The target is a CheY-like chemotaxis protein from the Rhizobium/Agrobacterium group.

Target sequence: MQQNTHEKPIVVLIVEDDALIRMDVADYISRPDITTLEAANADEALQILSERSDVDVIFTDVNMPGSMDGLQLAERVRELQSEIGIIIASGMVRVARSTLPSNAVFYEKPYDLEEVSASIRKLAHAA

Starting antibody Fv, with each chain numbered sequentially: VH: QVQLLESGAVLARPGTSVKISCKASGFTSTSETDHWVKQRPGQGLEWIGGNLWKDGETMYDPKFQGRVTITADTSTSTVFMELSSLRSEDTAVYYCARNELGDLKYWGQGTLVTVSS VL: DIQMTQSPSSLSASVGDRVTITCKASQDGIILLSWYQQKPEKAPKSLIYYFKNLADGVPSRFSGSGSGTDYTLTISSLQPEDFATYYCLQYYRGKFTFGGGTKVEIK

The two are predicted to dock like this:
């Protein structure tokens, strides 16, 4: 008798301050193999990360209100959990400053959600 | 096959209310928001408001706030729009639309509401 | 609130023509912009979402462009089925706003 192993769903934390956009991204990305979590700002995101150890990927917008923006959040996440995949979506950032980690994926808005979903799977698998 | 099916045409008197429905069927994924759009005869499209299913929150254009109530029933996948204090300028086709991926991707067939004098 | 000024309100064109339709937002910073096609007595049909992404099944002769306050729908080579009314739609923090529409008529 052969035992089957269950593959755990990929857990993605979506950080976006606009409720409609956050729900759209979460709904599109959610799959039988992808579970989504949502945060409206960096502080909520960090709280979720402090309470969970199973987050595989963070998808964050750059422009967010609160104590830190999405780039600052990405740096903090790198410091706290170096294996979490990071996807950053940027708006009209004319003067780009890039100290991004080599394992972060960067999308300029407007982005293709099919490409975002593919990046999520790739980043989660690379861990 | 996916569709949004709206309730039938309505003839109403001024000062009364109308409630119309939009039932989603055939969808394999759950949409996060459904919206109502007005079109007067020979005129353009006008967004009325929407329902955010996850949080149960609603959004309204200020022009309609106070006269429109949008509700939803998750067990039947149906969204409703109730418009009160009807006036002649409320005579229009009312479309429901389902947002997907930041797009009003799916549309109902439209419900004609006629407000007679 | 953000208003959308769509121009022209109507235009006449022939099959094969390049058609451009513009929408101008009253201020910068809109979050979404999309484009819809509507034929008489029919519901609108999605063409472009997230500024420039083609909706499913939309031919590549349609394209969206623009930034800031100025946005354009282009039909590179007009086909007989493209005679319709076109609308832009913007989203900003809880409110959607349609442009006034552009009727594309056969010449």
């Amino acid at each position: 008798m052969q035992q089957n192993t269950h593959e755990k769903p990929i857990v993605v934390l979506i950080v976006e301050d606009d409720a409609l956009i956050r729900m759209d991204v979460a709904d599109y990305i959610s799959r039988p193999d992808i579970t989504t979590l949502e945060a409206a700002n960096a502080d909520e995101a960090l709280q979720i990360l402090s309470e969970r150890s199973d987050v595989d990927v963070i998808f964050t917008d750059v422009n967010m209100p609160g104590s830190m923006d999405g780039l600052q959040l990405a740096e903090r996440v790198r410091e706290l959990q170096s294996e979490i995949g990071i996807i950053i979506a940027s708006g009209m950032v004319r003067v780009a400053r890039s100290t991004l980690p080599s394992n972060a994926v960067f999308y300029e808005k407007p982005y293709d959600l099919e490409e975002v979903s593919a990046s999520i799977r790739k980043l989660a698998h690379a861990a | 096959q996916v569709q949004l099916l709206e309730s039938g045409a309505v003839l109403a008197r001024p000062g009364t209310s109308v409630k119309i429905s939009c039932k989603a069927s055939g969808f394999t994924s759950t949409s996060e928001t459904d919206h109502w759009v007005k079109q007067r005869p020979g005129q353009g499209l006008e967004w009325i408001g929407g329902n955010l299913w996850k949080d149960g929150e609603t959004m309204y254009d200020p022009k309609f706030q106070g006269r429109v109530t949008i509700t939803a029933d998750t067990s039947t996948s149906t969204v409703f729009m109730e418009l009160s204090s009807l006036r002649s300028e409320d005579t229009a086709v009312y479309y429901c639309a389902r947002n997907e991926l930041g797009d009003l991707k799916y549309w109902g067939q439209g419900t004609l509401v006629t407000v007679s004098s | 609130d953000i208003q959308m000024t769509q121009s022209p309100s109507s235009l006449s064109a022939s099959v094969g023509d390049r058609v451009t339709i513009t929408c101008k937002a009253s201020q910068d910073g809109i979050i979404l912009l999309s484009w819809y096609q509507q034929k008489p007595e029919k519901a609108p049909k999605s063409l472009i979402y997230y500024f420039k992404n083609l909706a499913d099944g939309v031919p590549s002769r349609f394209s969206g462009s623009g930034s800031g306050t100025d946005y354009t729908l282009t039909i590179s080579s007009l086909q007989p089925e493209d005679f319709a009314t076109y609308y832009c739609l913007q989203y900003y923090r809880g409110k959607f706003t349609f442009g006034g529409g552009t009727k594309v008529e056969i010449k």

All structures and binding outcomes here are computed predictions, and none has been measured.

The first variant is heavy E32Y+L101G. Heavy E32 sits near the like-charged target D27, and heavy L101 rests against target Y28. Predicted affinity is essentially unchanged, so the starting design remains the current lead. The tyrosine finds no steady partner, while the glycine gives up target Y28 and forms a backbone hydrogen bond to target D27. Gains and losses may cancel.

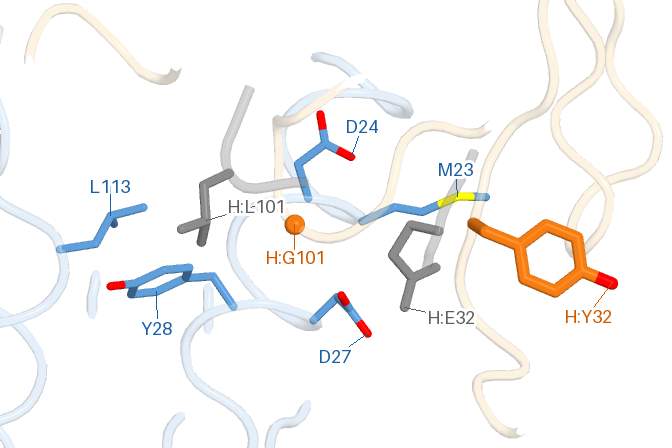
Heavy E32Y+L101G near target D27 and Y28, with old side chains gray, new ones orange and target residues blue. These views use one predicted model apiece and draw its polar contacts as dashes; only those that persist from model to model count as bonds in the text.

In light I30F+L32I, the isoleucine being replaced has no steady contact, and the leucine lies against target I21. The pair is predicted to improve binding and becomes the current lead. Light F30 brushes target K109 and P110, and light I32 grazes target L20, I21 and D24. Elsewhere, light K52 gains a salt bridge to target D112, and heavy E32 no longer sits close to target D27, so the benefit may be indirect.

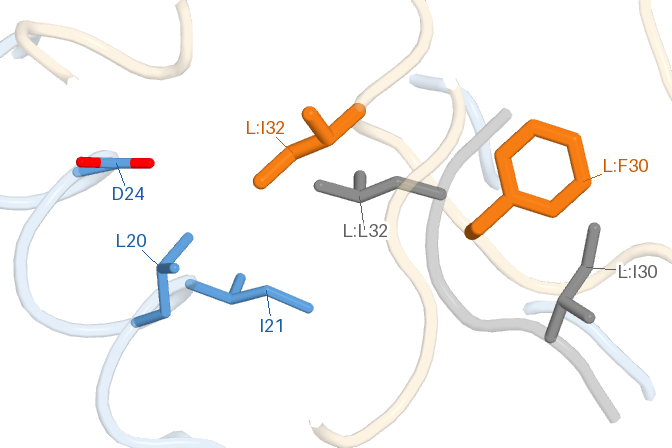
Light I30F+L32I with target L20, I21 and D24.

Light I32T+Y49F changes that same isoleucine, which grazes target L20, I21 and D24, and a framework tyrosine with no steady contact. Predicted affinity decreases, and both swaps are dropped. The variant cannot be placed reliably on the target, so contacts offer no explanation.

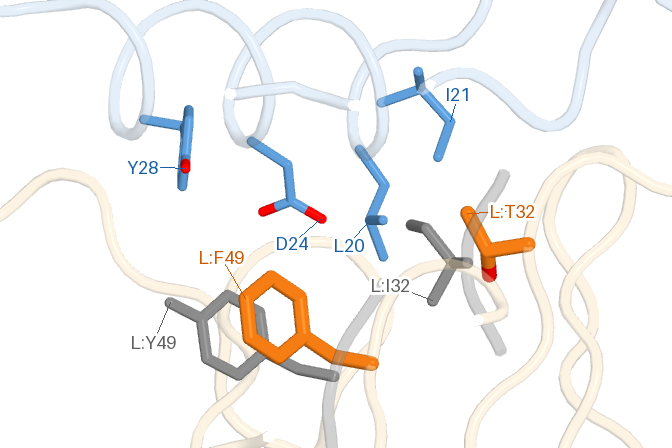
Light I32T+Y49F with target L20, I21, D24 and Y28.

Next comes light D28Y+Y91E. Light D28 has no steady partner, whereas light Y91 hydrogen-bonds to target D18 and nestles against target D18, L20 and I21. This variant is far inferior by the score and is set aside. No dependable pose emerges, but a glutamate plausibly suits neither the acidic nor the hydrophobic neighbours of the old ring.

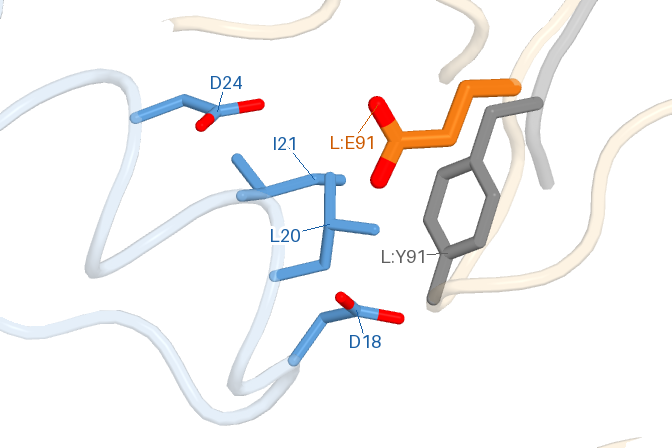
Light Y91E laid onto the earlier design's pose, beside target D18, L20 and I21.

Heavy E100R reverses the charge of a CDR-H3 residue with no steady contact. The score is about level, and the current lead stays. The arginine forms a salt bridge to target D27, while light F30 gains packing against target P110 and light Y71 loses it. A new salt bridge need not bring a net gain, perhaps because pairing charges costs them some hydration.

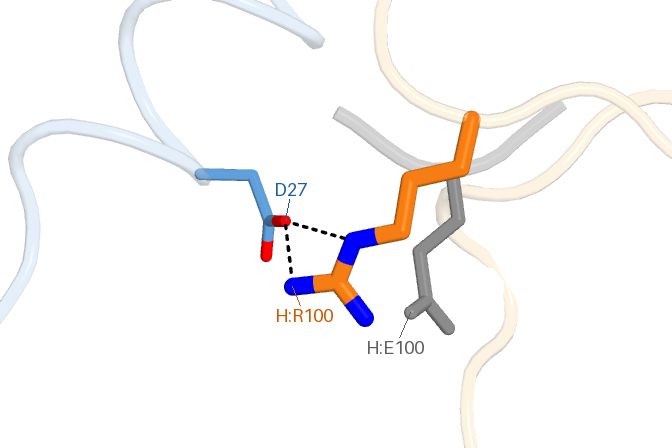
Heavy E100R with target D27.

The neighbouring swap, heavy N99F, replaces an asparagine that hydrogen-bonds to target D24. Predicted affinity increases greatly, making this the current lead. The phenylalanine lies against target L20 and D24. Target D24 gains hydrogen bonds from light Y50 and the heavy L101 backbone, and light Y50 also meets target Y28. The ring probably buries hydrophobic surface while other groups satisfy the aspartate.

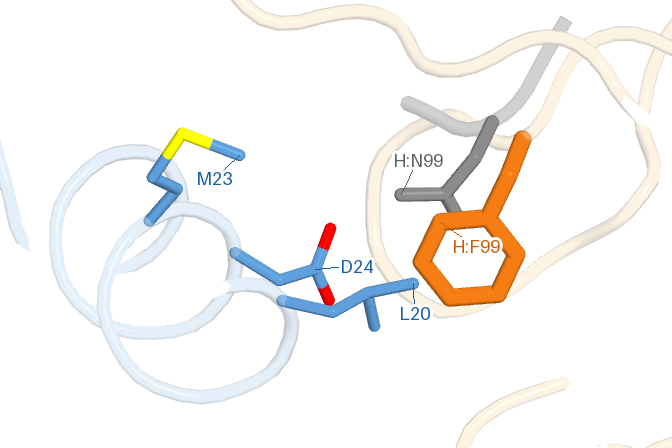
Heavy N99F with target L20, M23 and D24.

Light F51Y+Y92F adds a hydroxyl to the ring resting on target P110 and removes one from a ring with no steady contact. It is predicted to impair binding and is not kept. Light Y51 still meets the proline and light F92 remains unengaged, so the contacts do not explain the loss.

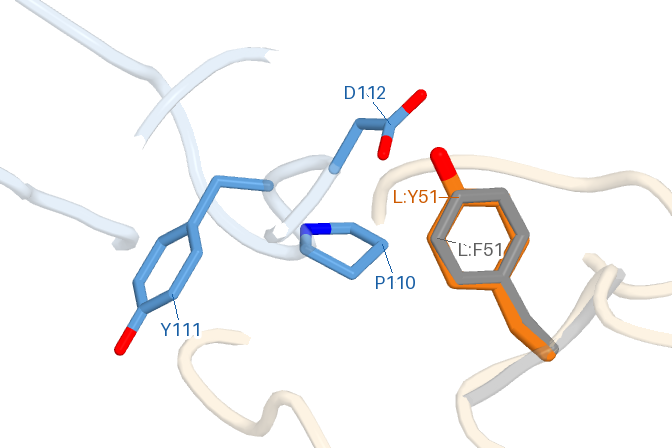
Light F51Y with target P110, Y111 and D112.

Light Y91S changes only the tyrosine that hydrogen-bonds to target D18 and covers target L20 and I21. Predicted affinity decreases sharply, and the tyrosine stays. The modelled placement is unreliable, but serine is probably too short to reach the aspartate or cover the hydrophobic pair, despite keeping a hydroxyl.

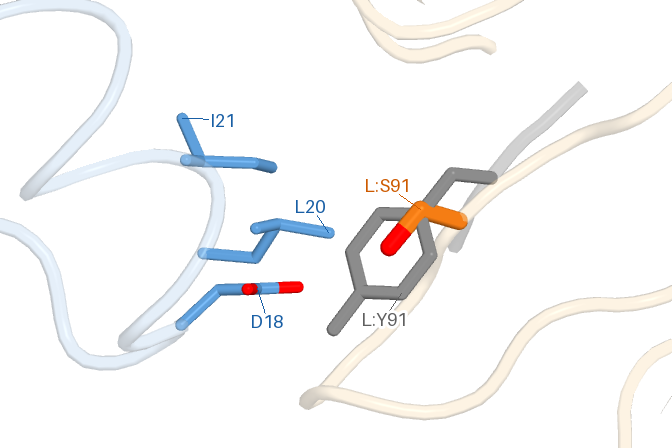
Light Y91S with target D18, L20 and I21.

Light D28G+K52S+N53Y+Y91V spans all three light loops. In the current lead, light D28 hydrogen-bonds to the target M92 backbone, light K52 pairs with target D112, light N53 skims target Y28, and light Y91 holds target D18, L20 and I21. The combination is far inferior by the score and is discarded. The antibody docks differently, with light Y53 on target S67 and light V91 just reaching target S50. Losing several anchors together may leave the original pose unsupported.

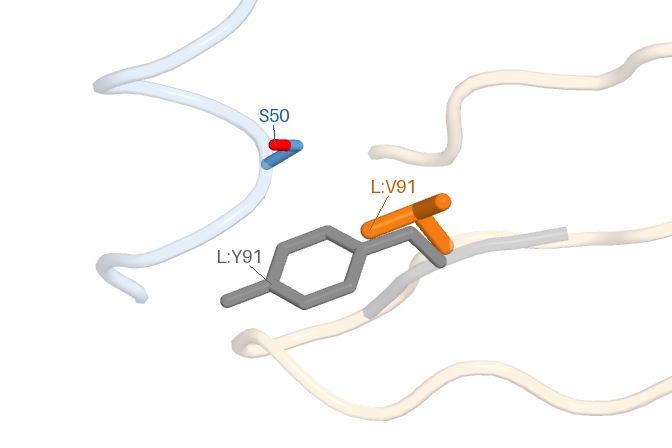
Light Y91V near target S50, with the old binder laid onto the new pose.

Heavy S31T accompanies light F30Y+I31T+Y91F. Heavy S31 grazes target M23 and D27, and light F30 grazes target K109 and P110. Light I31 sits among target I21, K109, P110 and Y111, while light Y91 bonds to target D18. Predicted affinity decreases, leaving the current lead in place. Heavy T31 hydrogen-bonds to target D27 and light T31 to the target Y111 backbone, but the latter loses most of the isoleucine's packing. Light F91 keeps its packing without the hydrogen bond. The new polar contacts apparently fail to repay these losses.

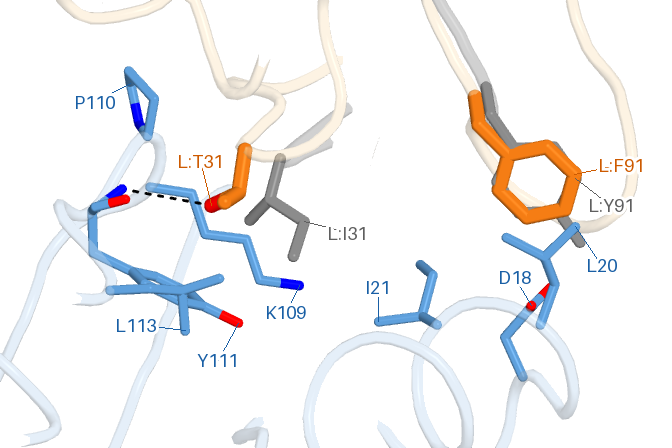
Light I31T+Y91F with target D18, L20, I21, K109, P110 and Y111.

Heavy G102L is paired with light Y92M. The glycine's backbone hydrogen-bonds to target D24, and the tyrosine has no steady partner. The pair is predicted to impair binding severely and is dropped. With no trustworthy pose, one can only suspect that leucine crowds a spot where the backbone approaches the target closely.

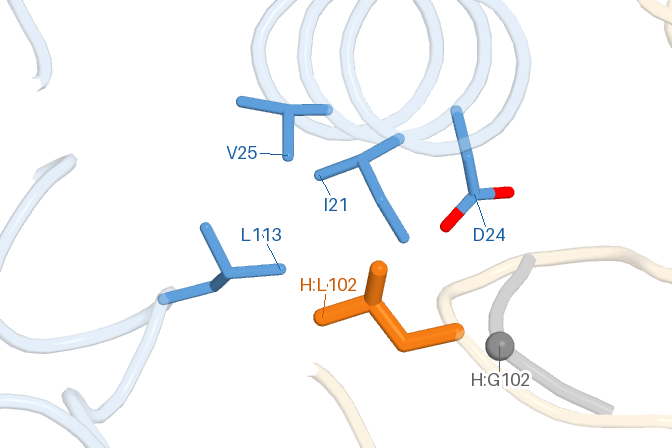
Heavy G102L with target I21, D24, V25 and L113.

Another variant combines heavy S31Y+E32Y+E100R with light R93K. Heavy S31 skims target M23 and D27, heavy E32 is unengaged, and heavy E100 now grazes target D24. Light R93 forms a salt bridge to target D17 and a hydrogen bond to the target N63 backbone. The variant is superior by the score, and all four swaps enter the current lead. Heavy Y31 settles against target M23 and D27, heavy Y32 brushes target M23, and heavy R100 pairs with target D27. Light K93 merely grazes target D18. Added packing and less negative charge near an acidic helix may explain the gain, though no single swap can be credited.

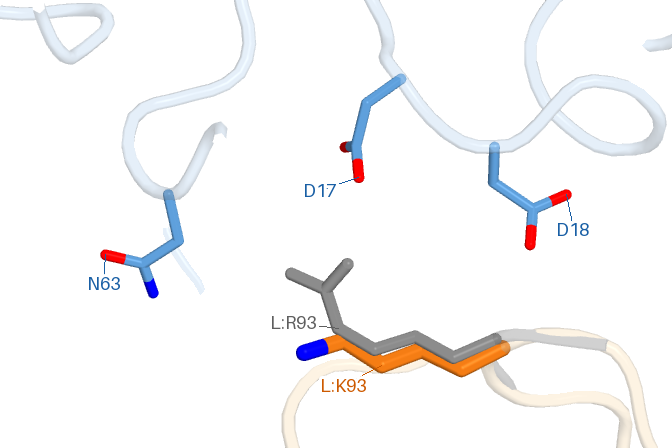
Light R93K with target D17, D18 and N63.

Heavy Y32D+T33D comes with light F30Y+G94Y. Heavy T33 rests on target L20, while the other contacts are faint: heavy Y32 with target M23, light F30 with target K109 and P110, and light G94 with target D18. Predicted affinity decreases, and none is kept. Light Y94 hydrogen-bonds to target D17 and D18, and light Y30 meets target I21, but light I31 loses target I21 and K109. That loss, or the charge of heavy D33 against target L20, may outweigh the additions.

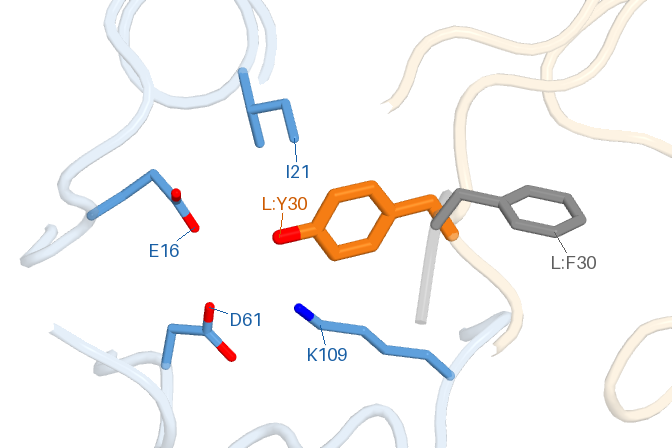
Light F30Y with target E16, I21, D61 and K109.

Light Y50N+Y91E replaces two tyrosines. Light Y50 bonds to target D24 and leans on target Y28 and L113, and light Y91 engages target D18, L20 and I21. By the score the result is far inferior, so both tyrosines remain. Light N50 scarcely reaches target L113, and light E91, though still against target L20, puts its charge beside target D18. Lost ring packing and repulsion probably both contribute.

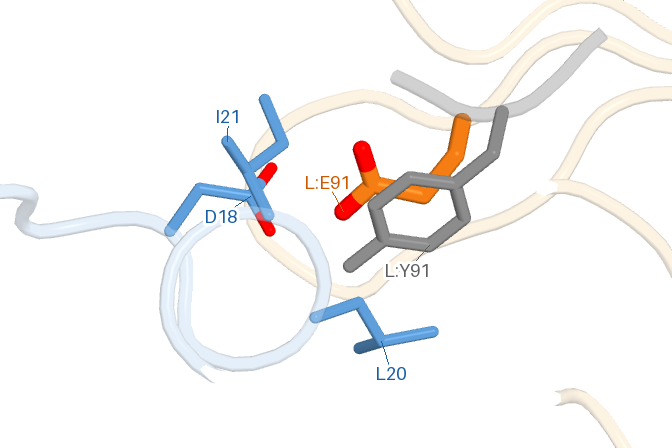
Light Y91E with target D18, L20 and I21.

Heavy D55A joins light I31F+K52D+F96W. Heavy D55 brushes target A19 and R22, light I31 lies between target I21 and the K109–Y111 loop, light K52 pairs with target D112, and light F96 covers target L20. These swaps are predicted to impair binding greatly and are set aside. Light D52 loses the salt bridge, and light F31 trades target K109 and P110 for V25 and L113. Light W96 stays on target L20, and heavy A55 remains marginal. A looser hold on the target loop is a plausible cause.

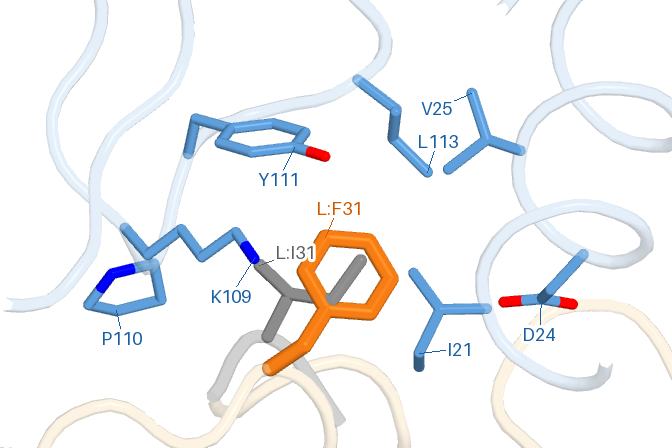
Light I31F with target I21, V25, K109, P110, Y111 and L113.

In heavy Y32T with light F30E+Y91H+F96Q, the first two original residues lightly touch target M23 and target K109 and P110, respectively. Light Y91 and F96 both meet target L20, with the tyrosine also holding target D18 and I21. Predicted affinity decreases steeply, and the current lead stands. Light H91 preserves the tyrosine's contacts, but the pose shifts, light E30 lies near target D17 and D61, and light Q96 only skims target L20. Repulsion and poorer hydrophobic cover are likely contributors.

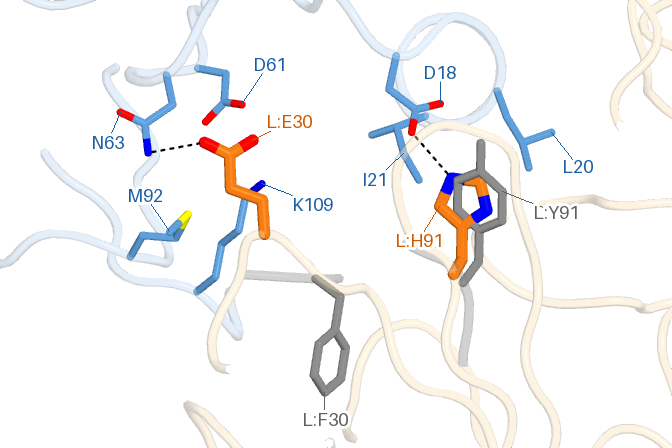
Light F30E+Y91H with target D18, L20, I21, D61 and N63.

Heavy K54N is combined with light I31F+Y50W+G94R. Heavy K54 rests on target M23 and pairs with target E38, and light I31 spans target I21 and the K109–Y111 loop. Light Y50 bonds to target D24, and light G94 grazes target D18. The variant is far inferior by the score and is not adopted. Heavy N54 lacks the salt bridge, light F31 loses target K109 and P110, and light W50 meets target Y28 and L113 without the hydrogen bond. Light R94 adds little, so the losses probably accumulate.

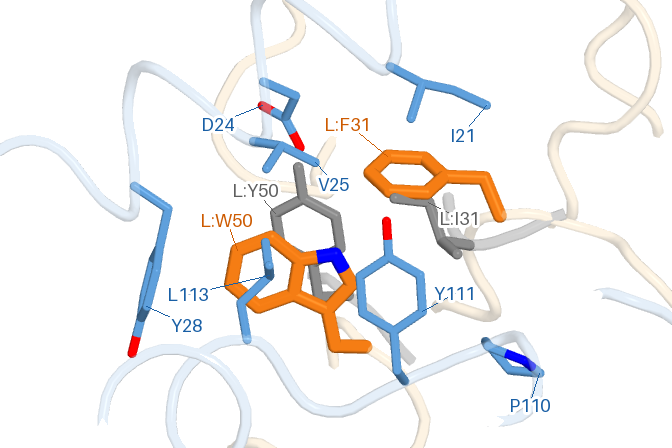
Light I31F+Y50W with target I21, D24, Y28, P110, Y111 and L113.

The best design overall carries heavy S31Y+E32Y+N99F+E100R and light I30F+L32I+R93K, and its predicted affinity is far above that of the start.

Final sequences: VH: QVQLLESGAVLARPGTSVKISCKASGFTSTYYTDHWVKQRPGQGLEWIGGNLWKDGETMYDPKFQGRVTITADTSTSTVFMELSSLRSEDTAVYYCARFRLGDLKYWGQGTLVTVSS VL: DIQMTQSPSSLSASVGDRVTITCKASQDGFIILSWYQQKPEKAPKSLIYYFKNLADGVPSRFSGSGSGTDYTLTISSLQPEDFATYYCLQYYKGKFTFGGGTKVEIK

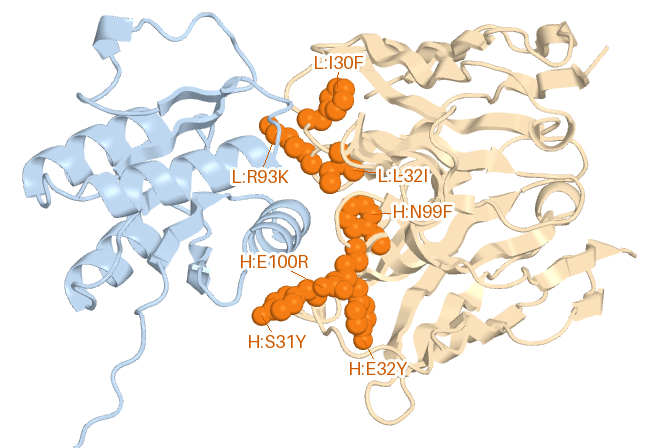
The whole final complex, with the target pale blue, the binder pale orange and side chains that differ from the start as orange spheres.

The predictions favor a binder that covers hydrophobic target L20, I21 and M23 while offering hydrogen bonds or positive charge to the surrounding acids. The clearest evidence, from single swaps, supports phenylalanine at heavy 99, against target L20 and D24, and tyrosine at light 91, combining ring packing with a bond to target D18.

Grouped swaps give more tentative support to isoleucine at light 31, tyrosine at light 50, phenylalanine at light 96, tyrosine at heavy 31 and glycine at heavy 102. The favored design also sets light K52, heavy K54 and heavy R100 opposite target D112, E38 and D27, respectively, although that arginine alone makes no clear difference. The predictions argue against small or acidic residues at light 91 and, less directly, against acids near target D17, D18 or D112, bulk at heavy 102, and trading hydrophobic packing for extra hydrogen bonds.